A ribosomal protein surface sets a mixed chemical problem. One part carries positive charge from arginines, while a nearby strand and the loop after it offer serines and a small greasy patch. A binder has to answer the charge, cover the grease and satisfy the polar groups between them, all with one small fold. The target here is the large ribosomal subunit protein mL49 from Tuber, and the binder is an 84-residue minibinder. Both the structures and the outcomes below are computed, from predicted complexes scored at the interface, and nothing has been measured.

Target sequence: MLPTTNCYIVQRKIEPLPYFVHRTENNNFPVYQEYKAGGNKLQTRIRRVEGNLQFLRDQIESALRMEKGQVKISSLAGHVIVKGRRRDEIVRFLSDLGF

Starting binder: PSYKEIFAHVYRAIMEEIEPDDPFARERLERRHRRVMSVSEEEAKKIAKAYFSLLLYDEEEFERFARRHPEAARLIRRVVREAS

Predicted complex (target, then binder):
């Protein structure tokens, strides 16, 4: 396992990210597939986000090539919510960033 | 009730809904609460109206919250309406 401090310092080359996604106690990404009320919609929720939720929302929107409005913020819960069944894509995205 | 008192009531209600394993959502709300309590009543009004407007954006999520916290939901709607 790489030292957390050194790993994150090396991985932030141009500008520090204004957010951090913290793994769960079981060392898993906090990314969950959900079934929205009404039965016909799937969404993926990112929890345990420290810092700028809007930046993460915009970054995912760009990385997954999603249309505006398909990645949103739950201000009540403090989470980022992505339309569709996107758990594996989001986990890969976060892993590639070094979280 | 003052905007600070309204915000404090809503804050406690939202804190009950935040999942125990997400301390960062809790910390974010705690910081917002501290900011509201540390500014003038006029500035607290602006912060409360902006934040409460975001809470109303997702109707399904807000209605679930409102069923569990009807008085907090009433206050949220009142503050946002007063901004109009």
């Amino acid at each position: 396992m790489l030292p957390t401090t050194n790993c994150y310092i090396v991985q932030r080359k141009i500008e520090p990210l204004p957010y951090f996604v913290h793994r769960t106690e079981n060392n898993n990404f906090p990314v969950y597939q959900e079934y929205k009320a009404g039965g016909n919609k799937l969404q993926t929720r990112i929890r345990r986000v420290e810092g700028n939720l809007q930046f993460l929302r915009d970054q995912i929107e760009s990385a997954l090539r999603m249309e505006k409005g398909q990645v949103k913020i739950s201000s009540l819960a403090g989470h980022v919510i992505v339309k569709g069944r996107r758990r594996d894509e989001i986990v890969r995205f976060l892993s590639d960033l070094g979280f | 009730p003052s905007y600070k008192e309204i915000f404090a009531h809503v804050y406690r209600a939202i804190m009950e809904e935040i999942e125990p394993d997400d301390p960062f959502a809790r910390e974010r709300l705690e910081r917002r609460h501290r900011r509201v309590m540390s500014v003038s009543e006029e500035e607290a009004k602006k912060i409360a109206k902006a934040y409460f407007s975001l809470l109303l954006y997702d109707e399904e999520e807000f209605e679930r919250f409102a069923r569990r916290h009807p008085e907090a939901a009433r206050l949220i709607r009142r503050v946002v309406r007063e901004a109009s």

In the starting model, binder Glu19 forms a salt bridge with target Arg47, and binder Asp21 and Asp22 sit beside target Arg48. On helix 2, binder Phe24 packs against target His22, Arg48, Val49 and Glu50, and Arg28 hydrogen-bonds to the target backbone at Val49 and Gly51. Helices 3 and 4 cover target Ser74, Ser75 and Leu76. This design is the first current lead.

The first candidate carries p.Glu17Val on helix 1 and p.Asp21Asn in the following loop. How does it compare with the current lead?

Prediction: Computed binding goes down, and the lead stays. Glu17 only grazes target Leu76, while Asp21 makes a backbone hydrogen bond to Arg48. The candidate's pose is too uncertain to compare contacts. Losing negative charge near the arginines may contribute, but the mutations are not separated.

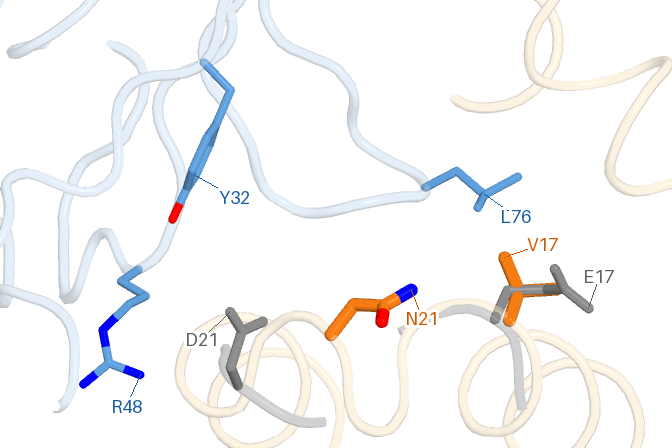
Binder mutations p.Asp21Asn and p.Glu17Val, old side chains gray and new ones orange, near target Tyr32, Arg48 and Leu76 in blue. Only one of the repeated predictions is pictured each time, with dashes for its possible hydrogen bonds; the description keeps to bonds found in a majority of the models.

What if the loop takes p.Glu19Lys while helix 2 takes p.Phe24Trp?

Prediction: The modelled interaction gets weaker, so the lead is kept. Glu19 pairs with target Arg47, and Phe24 packs on the His22 to Glu50 surface. No reliable new pose shows what replaces them. Lys19 would put positive charge near Arg47, a likely source of repulsion.

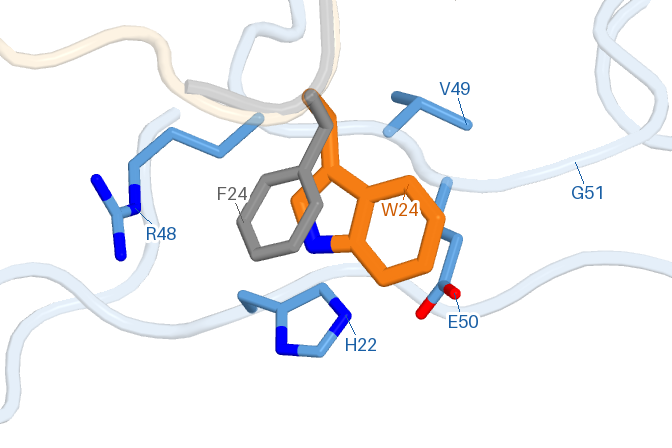
Binder mutation p.Phe24Trp near target His22, Arg48, Val49, Glu50 and Gly51.

Now p.Glu19Pro is paired with p.Arg28Met on helix 2. Does the interface tolerate both?

Prediction: Computed binding drops by a large margin; the lead remains. Glu19's salt bridge and Arg28's hydrogen bonds to the target backbone are both at stake, though the new model is too unsure to show their fate. Neither replacement side chain can make those polar contacts, which probably matters.

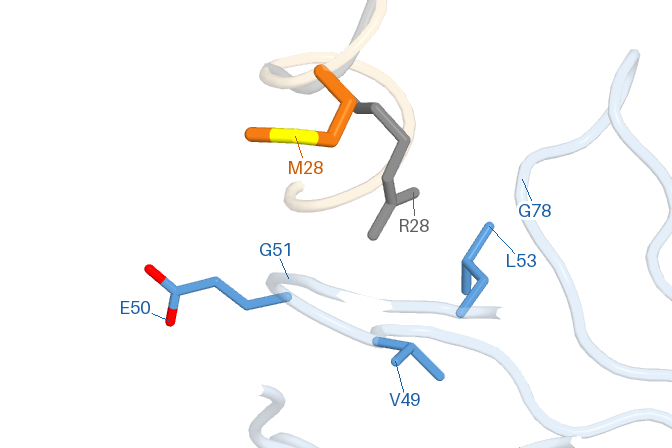
Binder mutation p.Arg28Met near target Val49, Glu50, Gly51, Leu53 and Gly78.

Would p.Phe24Ile, joined by p.Leu54Met on helix 3, cover the surface as well?

Prediction: The modelled interaction weakens, and the lead is unchanged. Phe24 has broad packing to lose, whereas Leu54 has only a light touch on target Ser75. The new contacts cannot be read with confidence. Isoleucine lacks an aromatic ring, a plausible but unisolated cause.

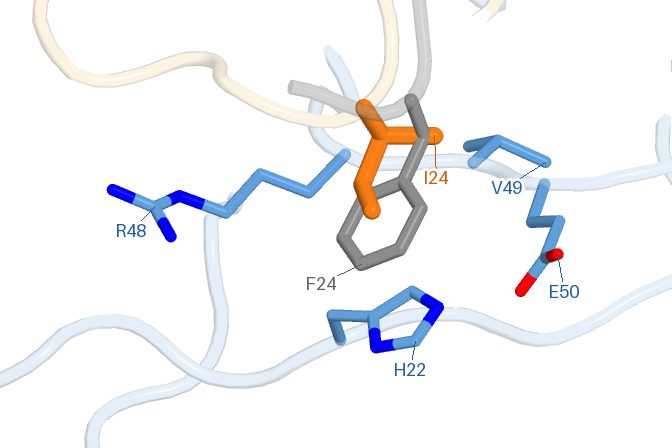
Binder mutation p.Phe24Ile near target His22, Arg48, Val49 and Glu50.

Consider p.Glu19Asp, which keeps the charge, together with p.Arg28Ala, which removes one. What follows?

Prediction: Computed binding falls far below the lead, which stays in place. Asp19 could still attract Arg47, but its side chain is shorter. Ala28 cannot replace Arg28's side-chain hydrogen bonds to Val49 and Gly51. That loss may weigh heavily, though the uncertain pose leaves the shares unresolved.

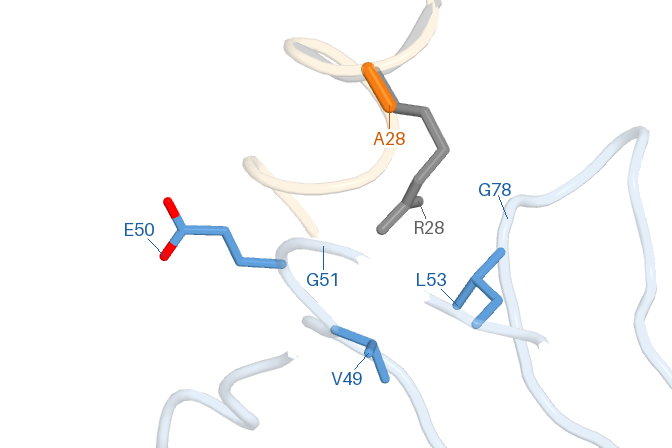
Binder mutation p.Arg28Ala near target Val49, Glu50, Gly51, Leu53 and Gly78.

Here p.Phe24Met stands alone. Can a flexible greasy side chain do the work of phenylalanine?

Prediction: The modelled interaction becomes much weaker, so the lead holds. Since this is the only mutation, the drop belongs to position 24. Phe24 packs on target His22, Arg48, Val49 and Glu50; methionine's placement is not dependable. It is greasy but has no ring, which may explain the loss.

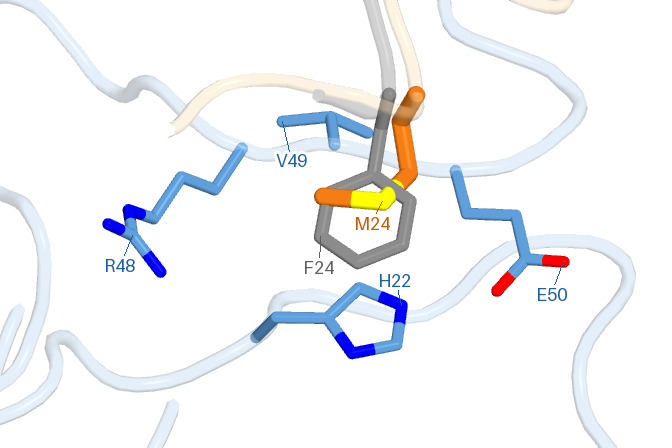
Binder mutation p.Phe24Met near target His22, Arg48, Val49 and Glu50.

The next candidate combines p.Phe24Ile with p.Glu60Leu on helix 4. Is the pair acceptable?

Prediction: It is not; computed binding goes down sharply and the lead is retained. Besides Phe24's packing, the lead has a salt bridge from Glu60 to target Lys36. Leucine has no charge with which to keep it, a likely cost, but no confident model assigns the blame.

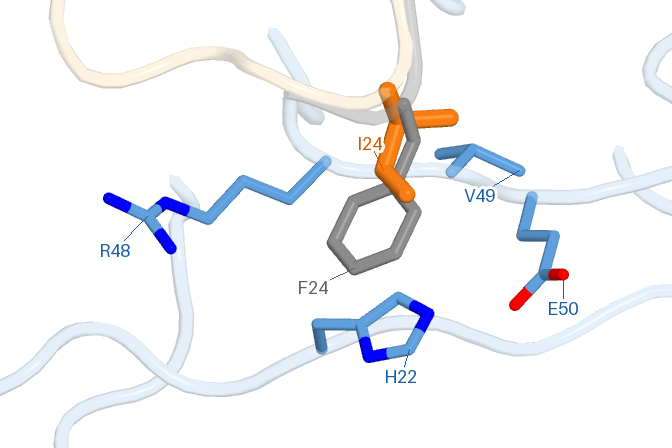
Binder mutation p.Phe24Ile near target His22, Arg48, Val49 and Glu50.

What happens when neighboring positions become more neutral or polar, through p.Asp22Ser and p.Phe24Gln?

Prediction: The modelled interaction weakens greatly, leaving the lead as it was. Asp22 hydrogen-bonds to Arg48's backbone and to His79, and Phe24 packs beside it. The replacements' contacts are unclear. Losing a negative charge and an aromatic ring together may be costly.

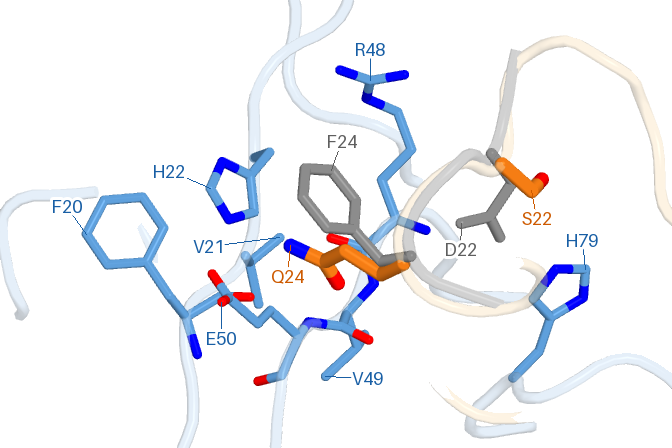
Binder mutations p.Phe24Gln and p.Asp22Ser near target Phe20, Val21, His22, Arg48, Val49, Glu50 and His79.

A single mutation, p.Asp58Glu, lengthens an acid in the loop before helix 4. Does that small change register?

Prediction: Computed binding goes up by a large margin, and this candidate becomes the current lead. Asp58 only brushes target Lys72; Glu58 packs on Ile73, perhaps because it is longer. The pose also shifts. Ile14 now packs on Leu76, Ala25 on Ala77, and Asp22 forms a salt bridge with Arg47. In exchange, Asp21's backbone bond to Arg48, Phe24's packing on Val49 and Arg28's bond to Val49's backbone disappear.

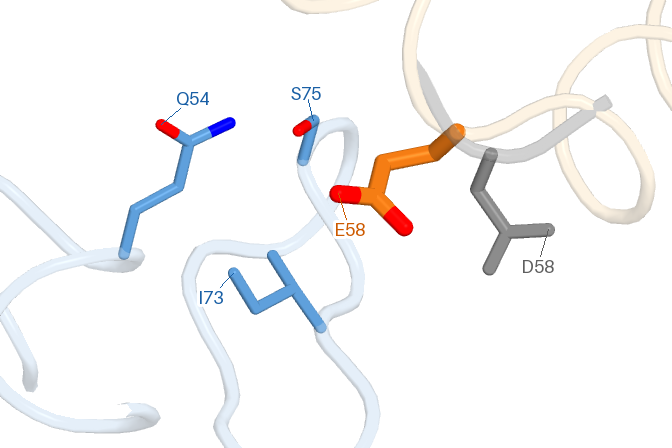
Binder mutation p.Asp58Glu near target Gln54, Ile73 and Ser75, with the old binder laid onto the new pose.

On this new lead, p.Arg35Lys on helix 2 joins p.Tyr57Glu on helix 3. Do mutations at the margins matter?

Prediction: Computed binding declines, so the Glu58 design remains the lead. Position 35 has no steady target contact before or after, and position 57 loses a faint touch on Gln54. Elsewhere, Asp22 loses its salt bridge with Arg47 and Ala25 its packing on Ala77, while Asp21 and Arg28 regain backbone-directed hydrogen bonds. These trades do not show clearly why the total is lower.

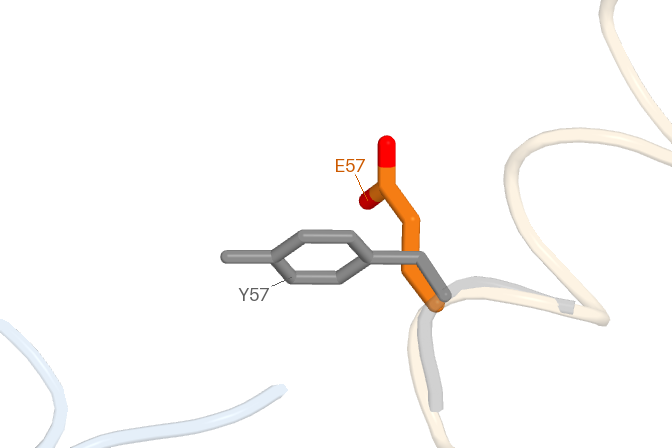
Binder mutation p.Tyr57Glu, with no target residue close enough to be drawn.

With p.Glu19Asp now tested alone, does an acid of the same charge serve equally well?

Prediction: The modelled interaction gets much weaker, and the lead stands. Glu19 has no steady contact in this lead, yet Asp19 gains a salt bridge with Arg47. Meanwhile Asp22 gives up its own salt bridge to that arginine, and Ala25 leaves Ala77. One added charge pair apparently does not repay the wider rearrangement.

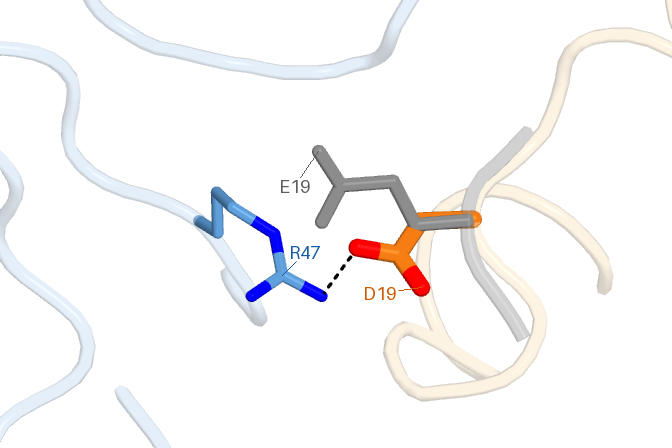
Binder mutation p.Glu19Asp near target Arg47, with the old binder laid onto the new pose.

Two earlier substitutions meet for the first time: p.Arg28Met and p.Tyr57Glu. What does the lead make of them?

Prediction: The modelled interaction gets stronger, and the pair is carried forward as the current lead. Arg28 by now only skims several target residues; Met28 packs on Glu50. Glu57, like Tyr57, barely meets Gln54. Asp22 loses packing on Arg47 and Phe24 loses packing on Glu50, so the contacts explain the gain only in part, and neither mutation can claim it.

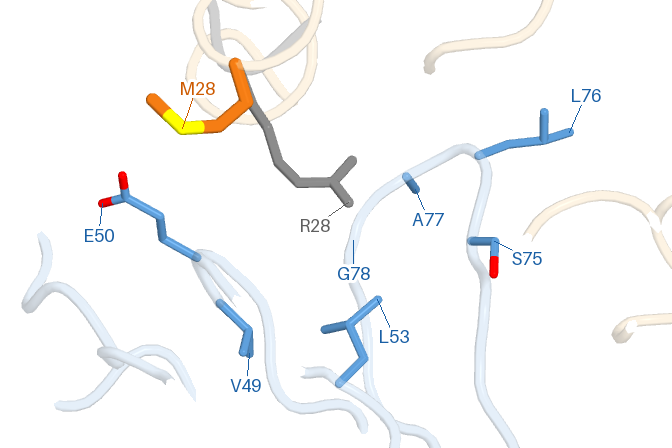
Binder mutation p.Arg28Met near target Val49, Glu50, Leu53, Ser75, Leu76, Ala77 and Gly78.

Suppose the acids give way to larger or greasier groups, p.Glu58Leu and p.Glu60Tyr. Is the surface better covered?

Prediction: Computed binding goes down steeply; the lead is kept. Leu58 packs on target Ile14 and Pro16 instead of Ile73, and Tyr60 has no steady contact where Glu60 had a slight one with Lys72. The whole pose differs, so greasy contact is found, but away from the original site.

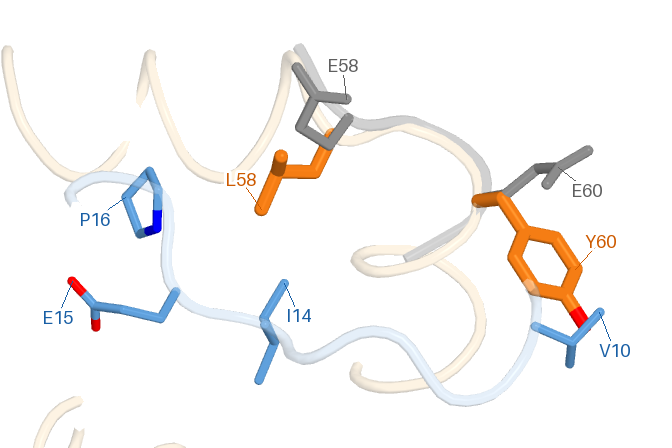
Binder mutations p.Glu58Leu and p.Glu60Tyr near target Val10, Ile14, Glu15 and Pro16, with the old binder laid onto the new pose.

Next, p.Asp22Leu and p.Phe24Asp in effect exchange acid and grease. Can the site accept the reversal?

Prediction: The modelled interaction weakens severely, and the lead persists. Asp22's hydrogen bond to His79 and Phe24's packing on His22 and Arg48 are the contacts at risk. The new pose is too doubtful to trace them. Leucine cannot make that hydrogen bond, which fits the drop.

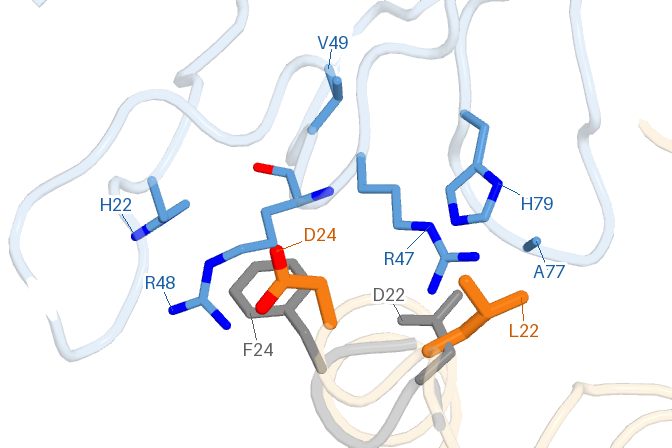
Binder mutations p.Phe24Asp and p.Asp22Leu near target His22, Arg47, Arg48, Val49, Ala77 and His79.

On helix 4, p.Glu61Asn is combined with p.Phe65Leu. Does this milder chemistry hold the strand?

Prediction: Computed binding plunges, so the lead does not change. Glu61 hydrogen-bonds to Ser74 and to the backbone of Ser75 and Leu76, while Phe65 packs on Leu76. In a different pose, Asn61 and Leu65 instead meet target Lys13 and Ile14. Losing charge and aromatic bulk may loosen the original anchor.

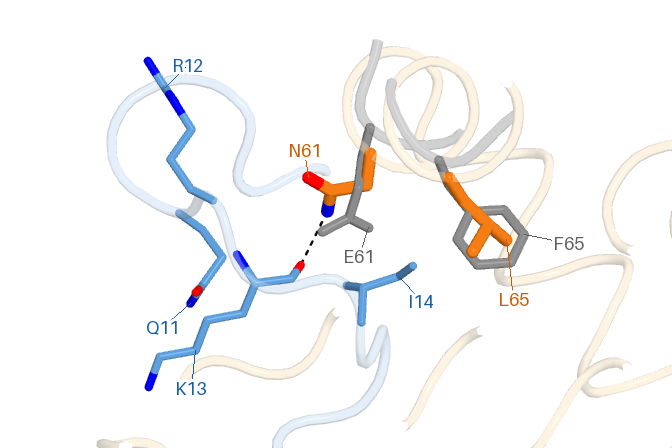
Binder mutations p.Glu61Asn and p.Phe65Leu near target Gln11, Arg12, Lys13 and Ile14, with the old binder laid onto the new pose.

What becomes of the lead with p.Asp22Asn and p.Leu54Ile, both close in size to the originals?

Prediction: The modelled interaction is far weaker; the lead survives. Asn22 swaps the bond to His79 for one to Ala77's backbone. Ile54 packs on Gln54 and Ile73, but Leu54's backbone hydrogen bond to Ser75 is gone, as are Glu58's packing on Ile73 and Glu61's bonds to the strand backbone. Those combined losses likely outweigh the new packing.

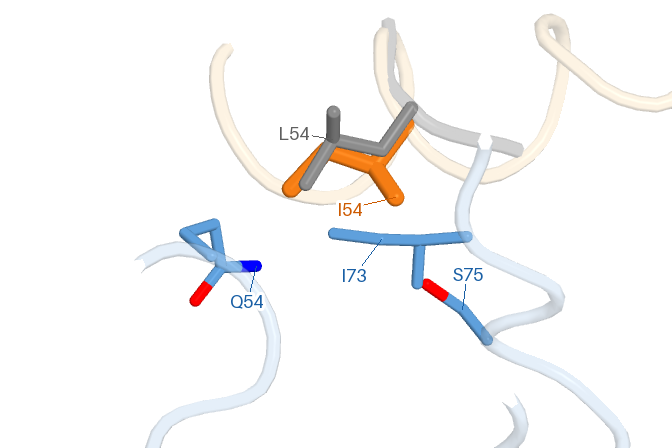
Binder mutation p.Leu54Ile near target Gln54, Ile73 and Ser75, with the old binder laid onto the new pose.

Now p.Phe24Tyr, by itself, adds only a hydroxyl to the ring. Is that harmless?

Prediction: Computed binding goes down by a wide margin, and the lead remains. Tyr24 still packs on His22 and Arg48 and adds Glu50. However, Ile14 leaves Leu76, Ala25 leaves Ala77, and Leu54 loses its backbone bond to Ser75. The added polar group may disfavor the lead's arrangement, even with local packing intact.

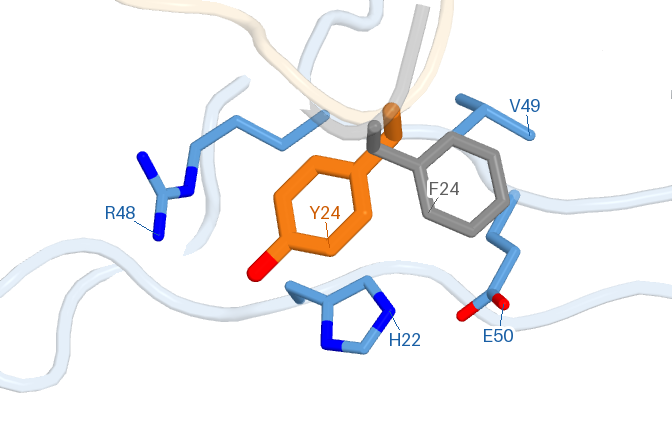
Binder mutation p.Phe24Tyr near target His22, Arg48, Val49 and Glu50, with the old binder laid onto the new pose.

Finally for this set of questions, p.Val39Gly changes a loop residue. Does it alter the interface?

Prediction: The modelled interaction stays about the same, and the lead is not replaced. Neither Val39 nor Gly39 has a steady target contact, which is consistent with the flat result.

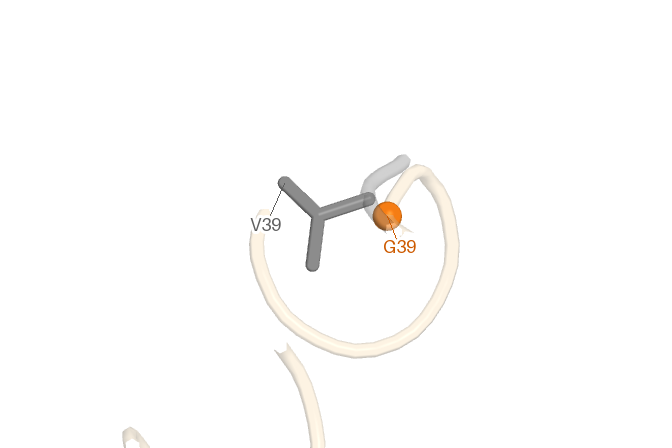
Binder mutation p.Val39Gly, with no target residue close enough to be drawn.

The best design overall is therefore the lead carrying p.Asp58Glu, p.Arg28Met and p.Tyr57Glu, with computed binding far above the start.

Final binder: PSYKEIFAHVYRAIMEEIEPDDPFAREMLERRHRRVMSVSEEEAKKIAKAYFSLLLEEEEEFERFARRHPEAARLIRRVVREAS

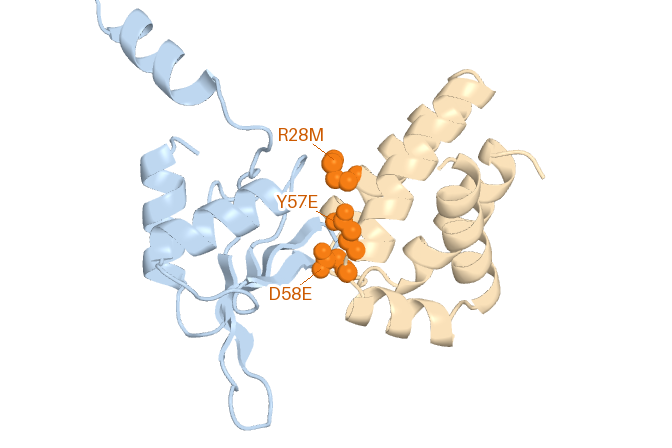
The whole final complex, target pale blue and binder pale orange, with side chains that differ from the start as orange spheres.

What does this target want from a binder? The predictions favor phenylalanine at position 24, packed on target His22 and Arg48. Every replacement tried there scores lower, and methionine and tyrosine do so alone, so neither grease nor a ring is sufficient. They also favor acids facing the positive surface: Asp21 near Arg47 and Asp22 near His79. Changes at both came only in pairs, so their individual weight is uncertain.

Glu58 has the clearest support, since lengthening the aspartate alone brings a large gain and packing on Ile73. Along the strand and its loop, Glu61 supplies hydrogen bonds, Leu54 a backbone bond, and Leu55 and Phe65 greasy cover for Leu76. Ile14 and Ala25 add small greasy contacts. Leu55, Ile14 and Ala25 are never varied, and the evidence at 54, 61 and 65 comes from pairs.

Met28 is favored only alongside Glu57 in the Glu58 background; with p.Glu19Pro in the starting design, it accompanies a large drop. Glu19 is best left alone: even aspartate, tested singly, costs much despite gaining a salt bridge. The predictions advise against trading the acids at 22 and 61 for neutral groups, or judging a mutation by one new contact while the rest of the interface shifts.